Mutations in a nanobody designed against a bacterial lipoic acid-binding regulatory protein

The target is a bacterial lipoic acid-binding regulatory protein, or possibly one domain of it.

Target sequence: MTEKTTPTPRPEKPEIDYPCNWVYKVIGEDIQILKELIVTACAPANVSITHSNSSSGGKYHSLNAVLLVESEEMRLQIYELLKSHPAVKIVL

Starting nanobody, numbered sequentially along the chain: QVQLQESGGGLVQAGGSLRLSCAASGSTSGISVMGWYRQAPGKQREFVAISFGGVPIYAGSVKGRFTISRDNAKNTVYLQMNSLEPEDTAVYYCNVLKDLVHYWGQGTQVTVSA

Backbone model:
Amino acid sequence: MTEKTTPTPRPEKPEIDYPCNWVYKVIGEDIQILKELIVTACAPANVSITHSNSSSGGKYHSLNAVLLVESEEMRLQIYELLKSHPAVKIVL
Amino acid sequence: QVQLQESGGGLVQAGGSLRLSCAASGSTSGISVMGWYRQAPGKQREFVAISFGGVPIYAGSVKGRFTISRDNAKNTVYLQMNSLEPEDTAVYYCNVLKDLVHYWGQGTQVTVSA
Repeated sequence: MTEKTTPTPRPEKPEIDYPCNWVYKVIGEDIQILKELIVTACAPANVSITHSNSSSGGKYHSLNAVLLVESEEMRLQIYELLKSHPAVKIVL
Repeated sequence: QVQLQESGGGLVQAGGSLRLSCAASGSTSGISVMGWYRQAPGKQREFVAISFGGVPIYAGSVKGRFTISRDNAKNTVYLQMNSLEPEDTAVYYCNVLKDLVHYWGQGTQVTVSA
């Protein structure tokens, strides 16, 4: 691991060029509720949903939601909606 | 399969209020989400407010000013819009989700004058 030694931070964080394909990873216990929330949050845009992992024991499920996001406002609004519902444990 | 009837749009001065209504009819069993989206000129349609399992969720730009409510017996969703700003000018669309399929209303124009 390279040690951080630079006295000056690097230039501004890379900007995201829109439109772009974006992936949200949504984790929770109830797959059906997660799917409904994802489809709702992304409306009217089409979203592709795939199941990526379950915890051992099957309690938690991870869904990937992939869609074309048109702007940072859209990207952040979707994130905040997904994060706000109690059925969602984690959004990445 | 699901028909949506919107009402309540119109012209209002900044600071004013409007109440939108949307009644769902047809095959309405299994509607899981009801809500409102809007589209301003030159912009993408965006989320405004939804009622999901009885949990209201709002876009940051309308929190504290708009209130969503739902009458499940009538399959009707309402949007009370207070302290309206010119930036709220848009076509407002009712949306329901049934079996992971979106159904949309025709849209109702809301215009907020300065």

All structures and effects described here are model predictions that have not been verified by measurement.

With binder Leu97 mutated to Lys in CDR3, the predicted complex is far less stable than that of the working design, at this point the starting nanobody. Leu97 rests against target Glu36, whereas the mutant cannot be placed reliably on the target. Lysine could in principle pair with the glutamate, but the result suggests that this does not make up for losing the leucine.

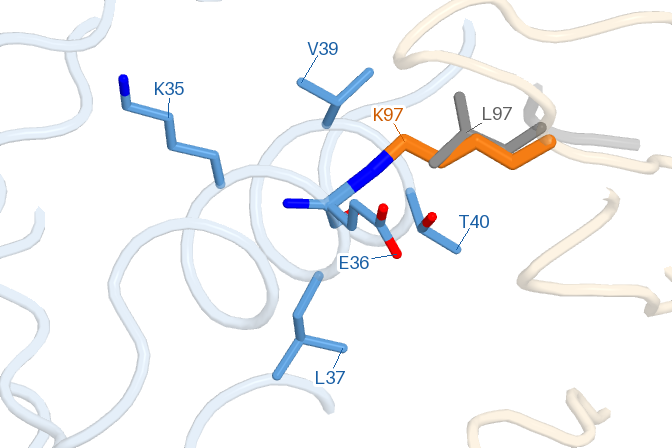
Leu97 to Lys beside target Lys35, Glu36, Leu37, Val39 and Thr40, with the old side chain in gray, the new one in orange and target residues in blue. Each close-up shows one of several predicted models, with close polar atoms joined by dashes; a bond that most other predictions lack is treated as absent in the text.

Ile57 to Asp, in the binder's CDR2, is predicted to strongly disfavor binding. The isoleucine lies against target His85, and the mutant has no dependable binding geometry. A short, charged side chain is probably costly to shield from water here.

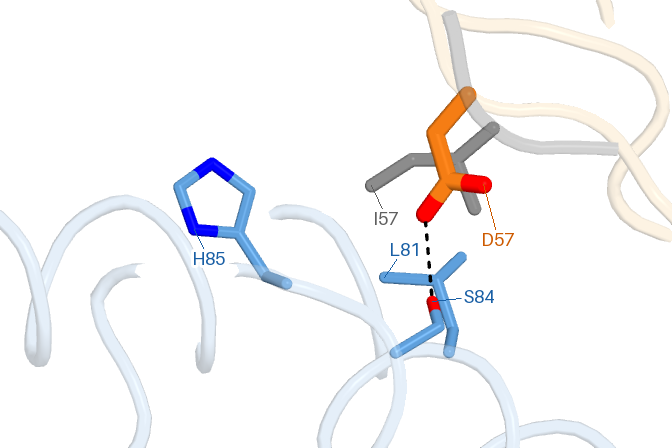
Ile57 to Asp, with target Leu81, Ser84 and His85.

The next mutant combines Val33 to Ile in CDR1 with Leu97 to Ile, and its predicted binding is much weaker than that of the working design. Binder Val33 only grazes target Thr40, while Leu97 meets target Glu36. Both mutations are chemically conservative, yet the model finds no convincing complex, and this pair alone cannot show which is responsible.

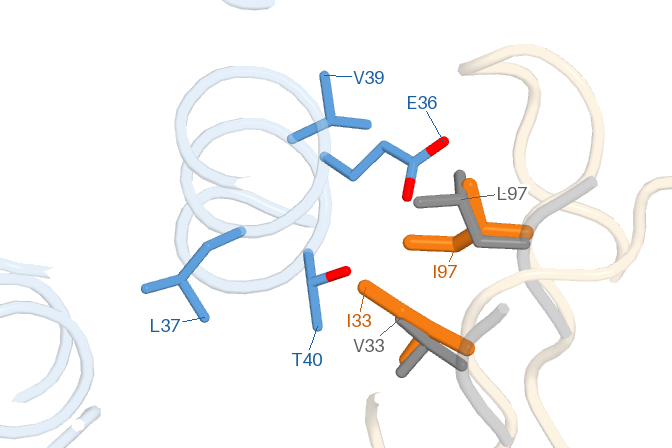
Val33 to Ile and Leu97 to Ile, with target Glu36, Leu37, Val39 and Thr40.

For Leu97 to Gln, the model indicates impaired binding. Glutamine keeps the contact with target Glu36, touches Val39, and hydrogen-bonds to Thr40 and the Glu36 backbone. Binder Leu100 also reaches target Val39, but binder Ser32 loses its hydrogen bond to Glu36. The new bonds may merely replace ones that the polar groups would otherwise make with water.

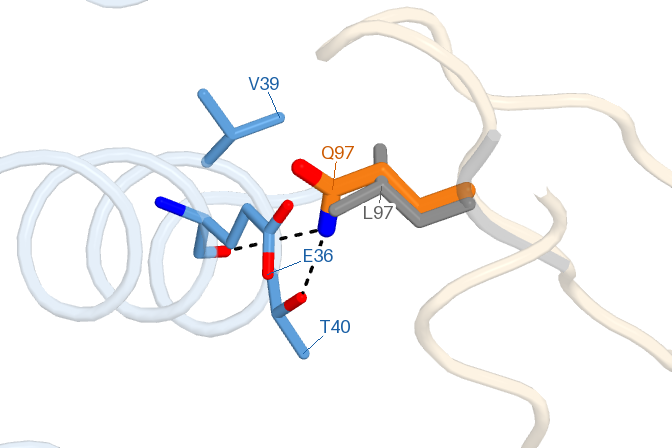
Leu97 to Gln, with target Glu36, Val39 and Thr40.

Carrying Ile57 to Met, the modelled complex appears about as stable as that of the working design. The longer, flexible methionine keeps target His85 and extends to Leu81 and Ser84. Another nonpolar residue thus seems acceptable, but its wider reach brings no clear benefit, and Ile57 stays.

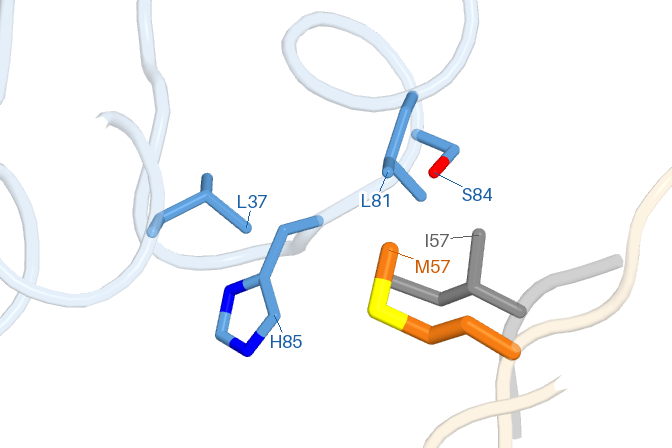
Ile57 to Met, with target Leu37, Leu81, Ser84 and His85.

Leu100 to Trp, in CDR3, is expected to disfavor binding. Leucine lies along target Lys35 and Glu36, and the larger indole also covers Gln32 and Val39. Elsewhere, binder Val33 closes on target Thr40, binder Val55 meets target Pro86, and binder Glu46 hydrogen-bonds to target Gln77. These added contacts do not explain the decline.

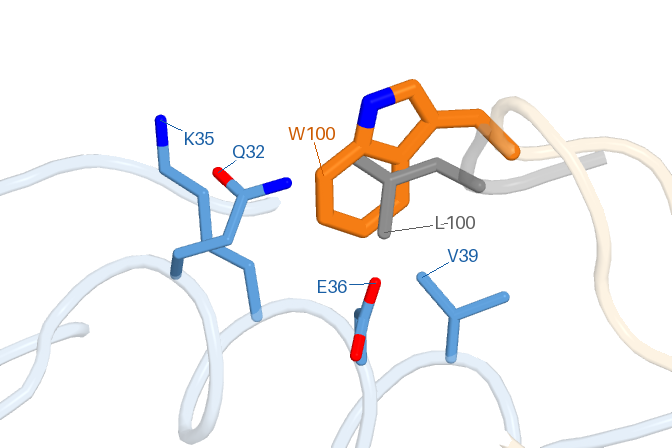
Leu100 to Trp, with target Gln32, Lys35, Glu36 and Val39.

A CDR2 mutant with Ile50 to Asp and Phe52 to Lys has far weaker predicted binding than the working design. Binder Ile50 sits against target Thr40, and Phe52 against target Ile33, Glu36, Leu37 and His85. No trustworthy arrangement emerges for the mutant. Placing charges on this largely nonpolar surface is a plausible cause, although the effects of the mutations cannot be separated.

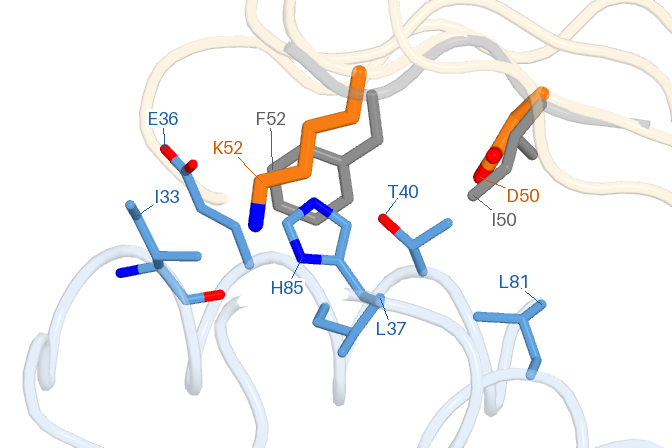
Ile50 to Asp and Phe52 to Lys laid onto the earlier design's pose, with target Ile33, Glu36, Leu37, Thr40, Leu81 and His85.

For Phe52 to Ile together with Ile57 to Arg, the prediction is severely impaired binding. Both original binder residues touch target His85, and the mutant's position on the target is uncertain. It gives up a broad aromatic ring and gains a bulky charge nearby, either of which could be harmful.

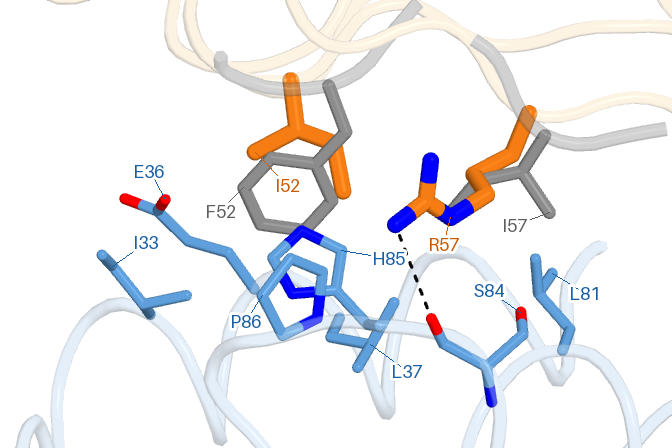
Phe52 to Ile and Ile57 to Arg, with target Ile33, Glu36, Leu37, Leu81, Ser84, His85 and Pro86.

With Val33 to Phe and Leu97 to Met, the computed complex is much less stable than that of the working design. The original side chains face target Thr40 and Glu36, respectively, and the model cannot dock the mutant with confidence. Phenylalanine may crowd the target helix, or methionine may fit it less well than leucine.

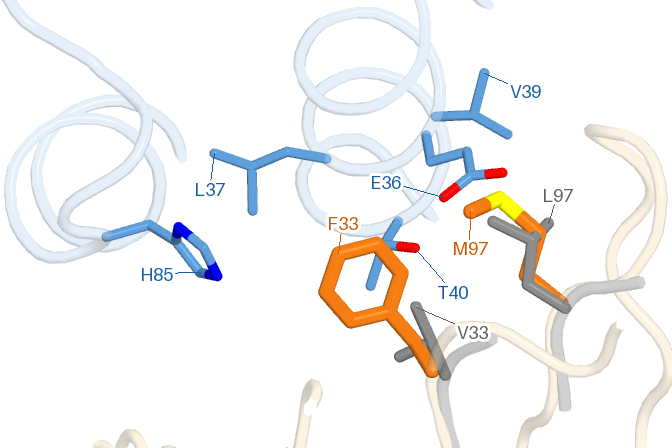
Val33 to Phe and Leu97 to Met, with target Glu36, Leu37, Val39, Thr40 and His85.

Phe52 to Arg is predicted to favor binding. Arginine keeps the contact with target Ile33, gives up Leu37 and His85, and forms a salt bridge with Glu36, which the phenyl ring could only lean against. Binder Ser32 loses its hydrogen bond to that glutamate, while binder Val55 and Ile57 gain contact with target His85 and Ser84, respectively. A polar partner for Glu36 at this position probably accounts for the gain; the earlier lysine might also have provided one, but it came with Asp50. The Arg52 mutant becomes the working design.

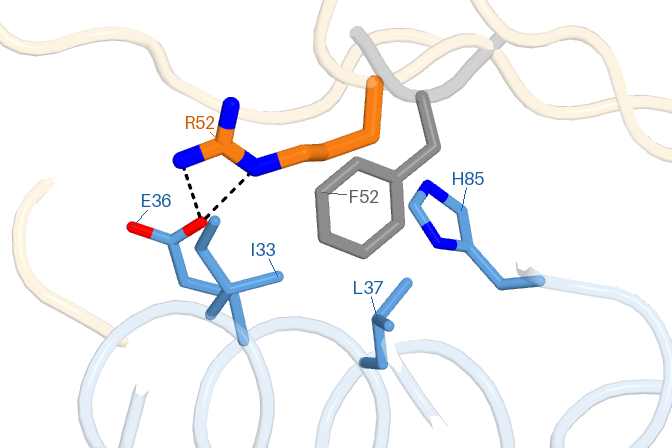
Phe52 to Arg, with target Ile33, Glu36, Leu37 and His85.

The Leu100 to Lys mutant is modelled as binding far more weakly than the working design. Leucine's contacts with target Lys35 and Glu36 give way to a complex too uncertain to interpret. Repulsion from Lys35 may contribute, as may the loss of a compact nonpolar side chain.

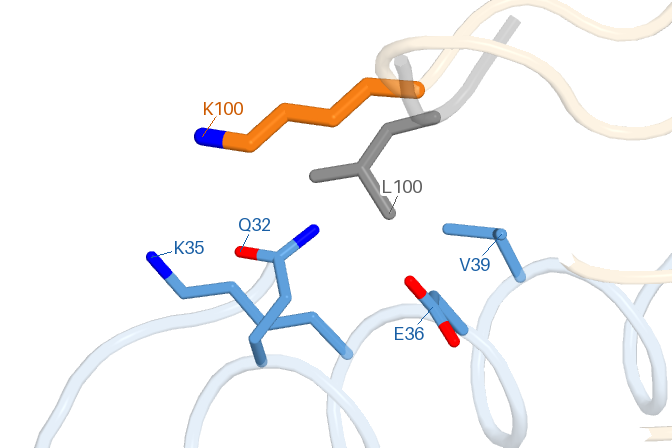
Leu100 to Lys laid onto the earlier design's pose, with target Gln32, Lys35, Glu36 and Val39.

For Arg52 to His with Pro56 to Glu, both in CDR2, the model indicates improved binding. Histidine exchanges the salt bridge for hydrogen bonds to target Glu36 and His85, while lying against Ile33, Leu37 and His85. It thus seems to combine a ring's fit with polar bonding. Binder Val33 and Ile57 settle against target Thr40 and Leu81, respectively, and binder Leu97 leaves target Val39. Position 56 makes no lasting target contact as either residue, but it could affect loop shape or overall charge, so the gain belongs to the pair. Both mutations enter the working design.

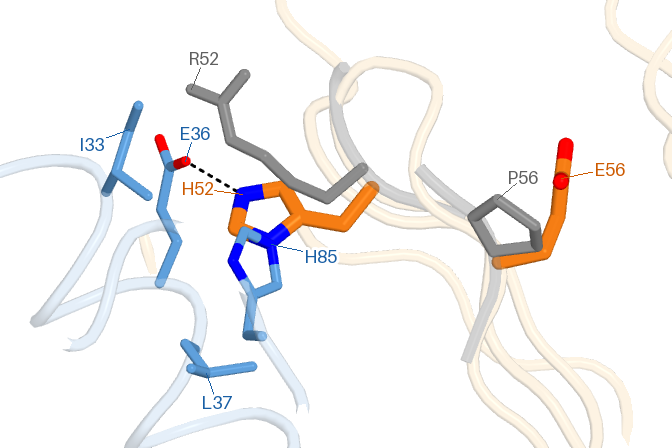
Arg52 to His and Pro56 to Glu, with target Ile33, Glu36, Leu37 and His85.

Carrying Ile57 to Lys and Leu100 to Tyr, the predicted complex appears less stable than that of the working design. Lys57 keeps target Leu81 and Ser84 and hydrogen-bonds to the Ser84 backbone, while Tyr100 meets target Lys35 and Glu36 as leucine did. Binder Ile50 gains target Leu81, but neither Lys57 nor binder His52 lies against target His85. Uncovering that histidine may matter, though neither mutation is tested alone.

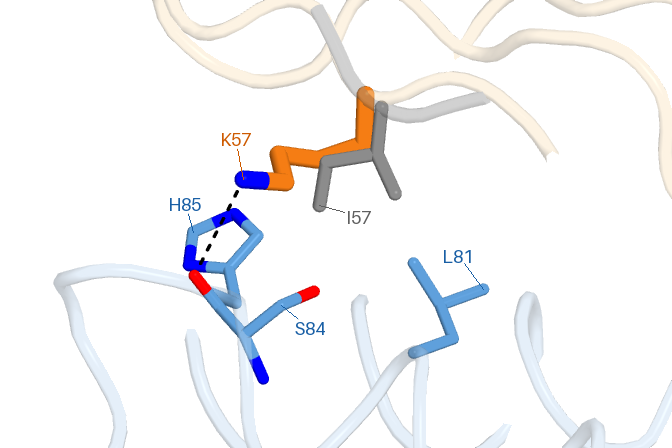
Ile57 to Lys, with target Leu81, Ser84 and His85.

Val33 to Ser combined with Ile57 to Phe is expected to disfavor binding. Serine replaces valine's nonpolar contact with target Thr40 by a hydrogen bond, and phenylalanine touches the same target Leu81, Ser84 and His85 as isoleucine. Binder Leu97 regains target Val39, but binder Arg45 and His52 part from target Pro44 and Ile33, respectively. Either mutation could be shifting the nanobody into a poorer fit.

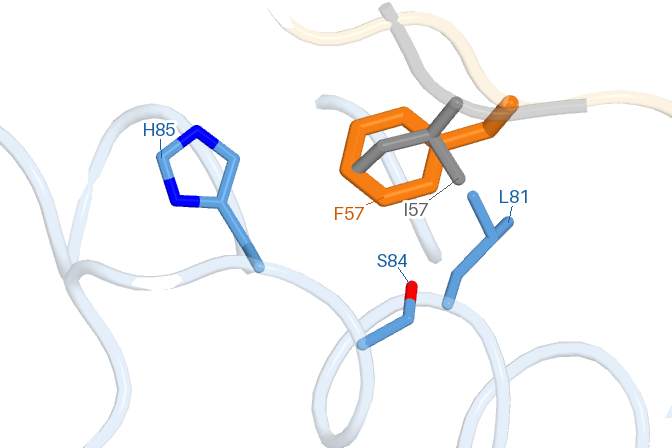
Ile57 to Phe, with target Leu81, Ser84 and His85.

Leu97 to Ile, now assessed alone, gives much weaker predicted binding than the working design. Isoleucine loses target Glu36 and only brushes Val39 and Thr40, while binder Arg45 and Ile57 lose target Pro44 and Leu81, respectively. Since the residues are isomers that differ in where they branch, the position appears to depend on leucine's shape. This mutation may also explain the earlier result with Val33 to Ile.

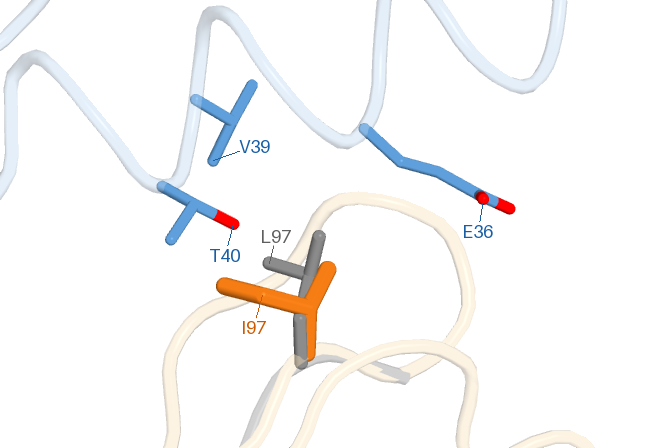
Leu97 to Ile, with target Glu36, Val39 and Thr40.

For His102 to Lys in CDR3, the prediction is impaired binding. Both side chains lie against target Val39 and Ala43, but histidine hydrogen-bonds to the Val39 backbone, whereas lysine reaches the backbone of target Pro44 and Ala45. Binder Leu97 also picks up target Val39. The rigid ring may anchor the end of the target helix better than a flexible, charged chain does.

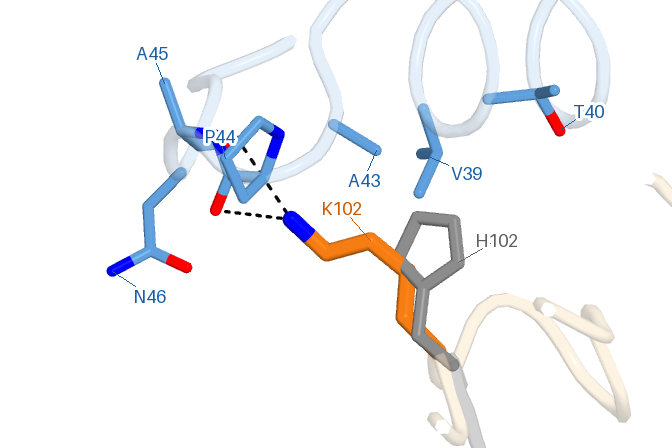
His102 to Lys, with target Val39, Thr40, Ala43, Pro44, Ala45 and Asn46.

With Val33 to Thr and, in CDR2, Val55 to Pro, the modelled complex is less stable than that of the working design. Threonine stays against target Thr40 and adds a hydrogen bond to it. Proline keeps valine's contact with target Pro86 but not with His85. Binder His52 also no longer rests on His85, and binder Arg45 leaves target Pro44. Reduced coverage of His85 is again a possible cause, but neither mutation is isolated.

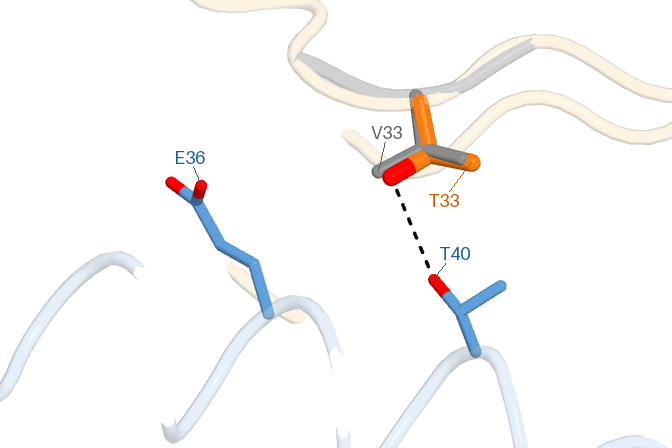
Val33 to Thr, with target Glu36 and Thr40.

His52 to Phe together with Leu100 to Glu is predicted to strongly disfavor binding. Phenylalanine resumes its original contacts with target Ile33, Glu36, Leu37 and His85, without histidine's hydrogen bonds, and binder Ser32 trades close contact with Glu36 for a hydrogen bond. Glu100 loses leucine's hold on target Lys35 and Glu36 and only skims Gln32, Lys35 and Val39. Repulsion from Glu36 and the missing polar partner at position 52 may both contribute.

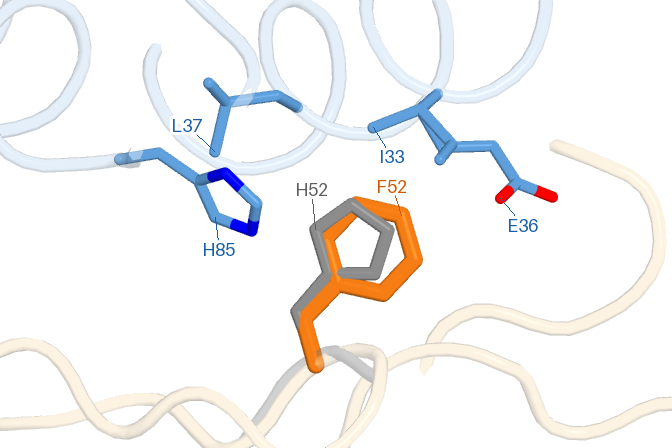
His52 to Phe, with target Ile33, Glu36, Leu37 and His85.

The Ile57 to Pro mutant has predicted binding on par with that of the working design. Proline retains target Leu81 but loses Ser84 and His85. Those contacts are therefore not essential at this position, perhaps because proline's rigidity compensates. Ile57 is retained.

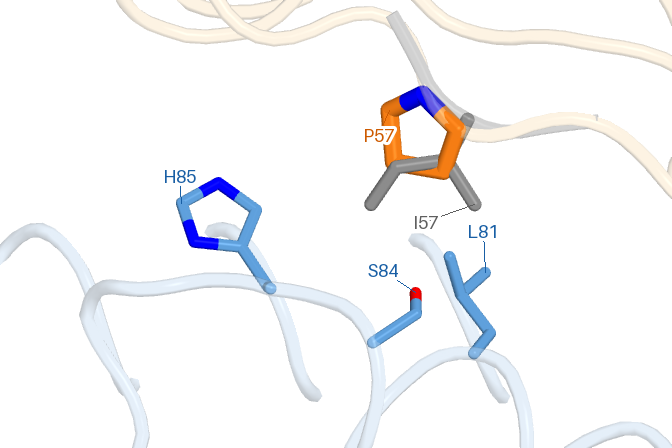
Ile57 to Pro, with target Leu81, Ser84 and His85.

The best design overall differs from the start by Phe52 to His and Pro56 to Glu. Its interface is modelled with confidence, and its predicted binding is far better than that of the starting nanobody.

Final sequence: QVQLQESGGGLVQAGGSLRLSCAASGSTSGISVMGWYRQAPGKQREFVAISHGGVEIYAGSVKGRFTISRDNAKNTVYLQMNSLEPEDTAVYYCNVLKDLVHYWGQGTQVTVSA

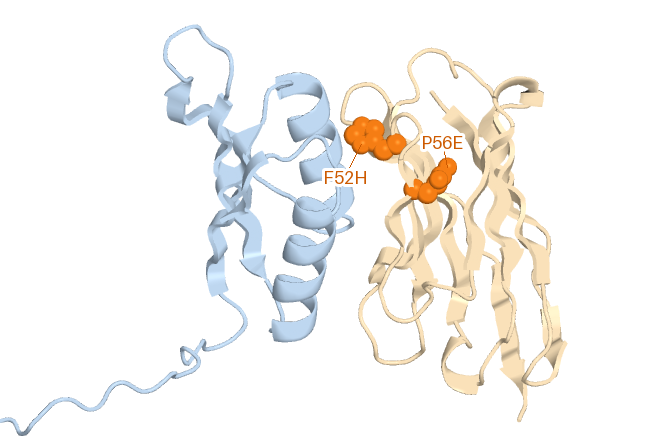
The whole final complex, with the target in pale blue, the binder in pale orange and the side chains that differ from the start as orange spheres.

The predictions favor a binder that covers the target helix from Ile33 to Thr40 and the adjacent patch from Leu81 to Pro86. At binder position 52 they favor a side chain that rests on target Ile33 while making a polar bond to Glu36: arginine improves on phenylalanine, and histidine, tested together with Glu56, does better still. Leucine is preferred at binder positions 97 and 100, beside target Glu36, and histidine at 102, against target Val39 and Ala43. Position 57 is more permissive, accepting the nonpolar isoleucine, methionine or proline.

Binder Val33 and Ile50 on target Thr40, and Val55 on target His85 and Pro86, are favored as they stand, although they are changed only in paired mutations. The framework completes the modelled interface without being varied, notably through binder Tyr37, which hydrogen-bonds to the target Thr40 backbone, Phe47 on target Leu81, and Trp104 on target Ala43 and Pro44.

The predictions argue against lysine at binder positions 97, 100 and 102, aspartate at 57, isoleucine or glutamine at 97, and tryptophan at 100. Every mutant with a charged residue at 57 or 100 fares worse, and extra contacts or hydrogen bonds alone do not ensure better predicted binding.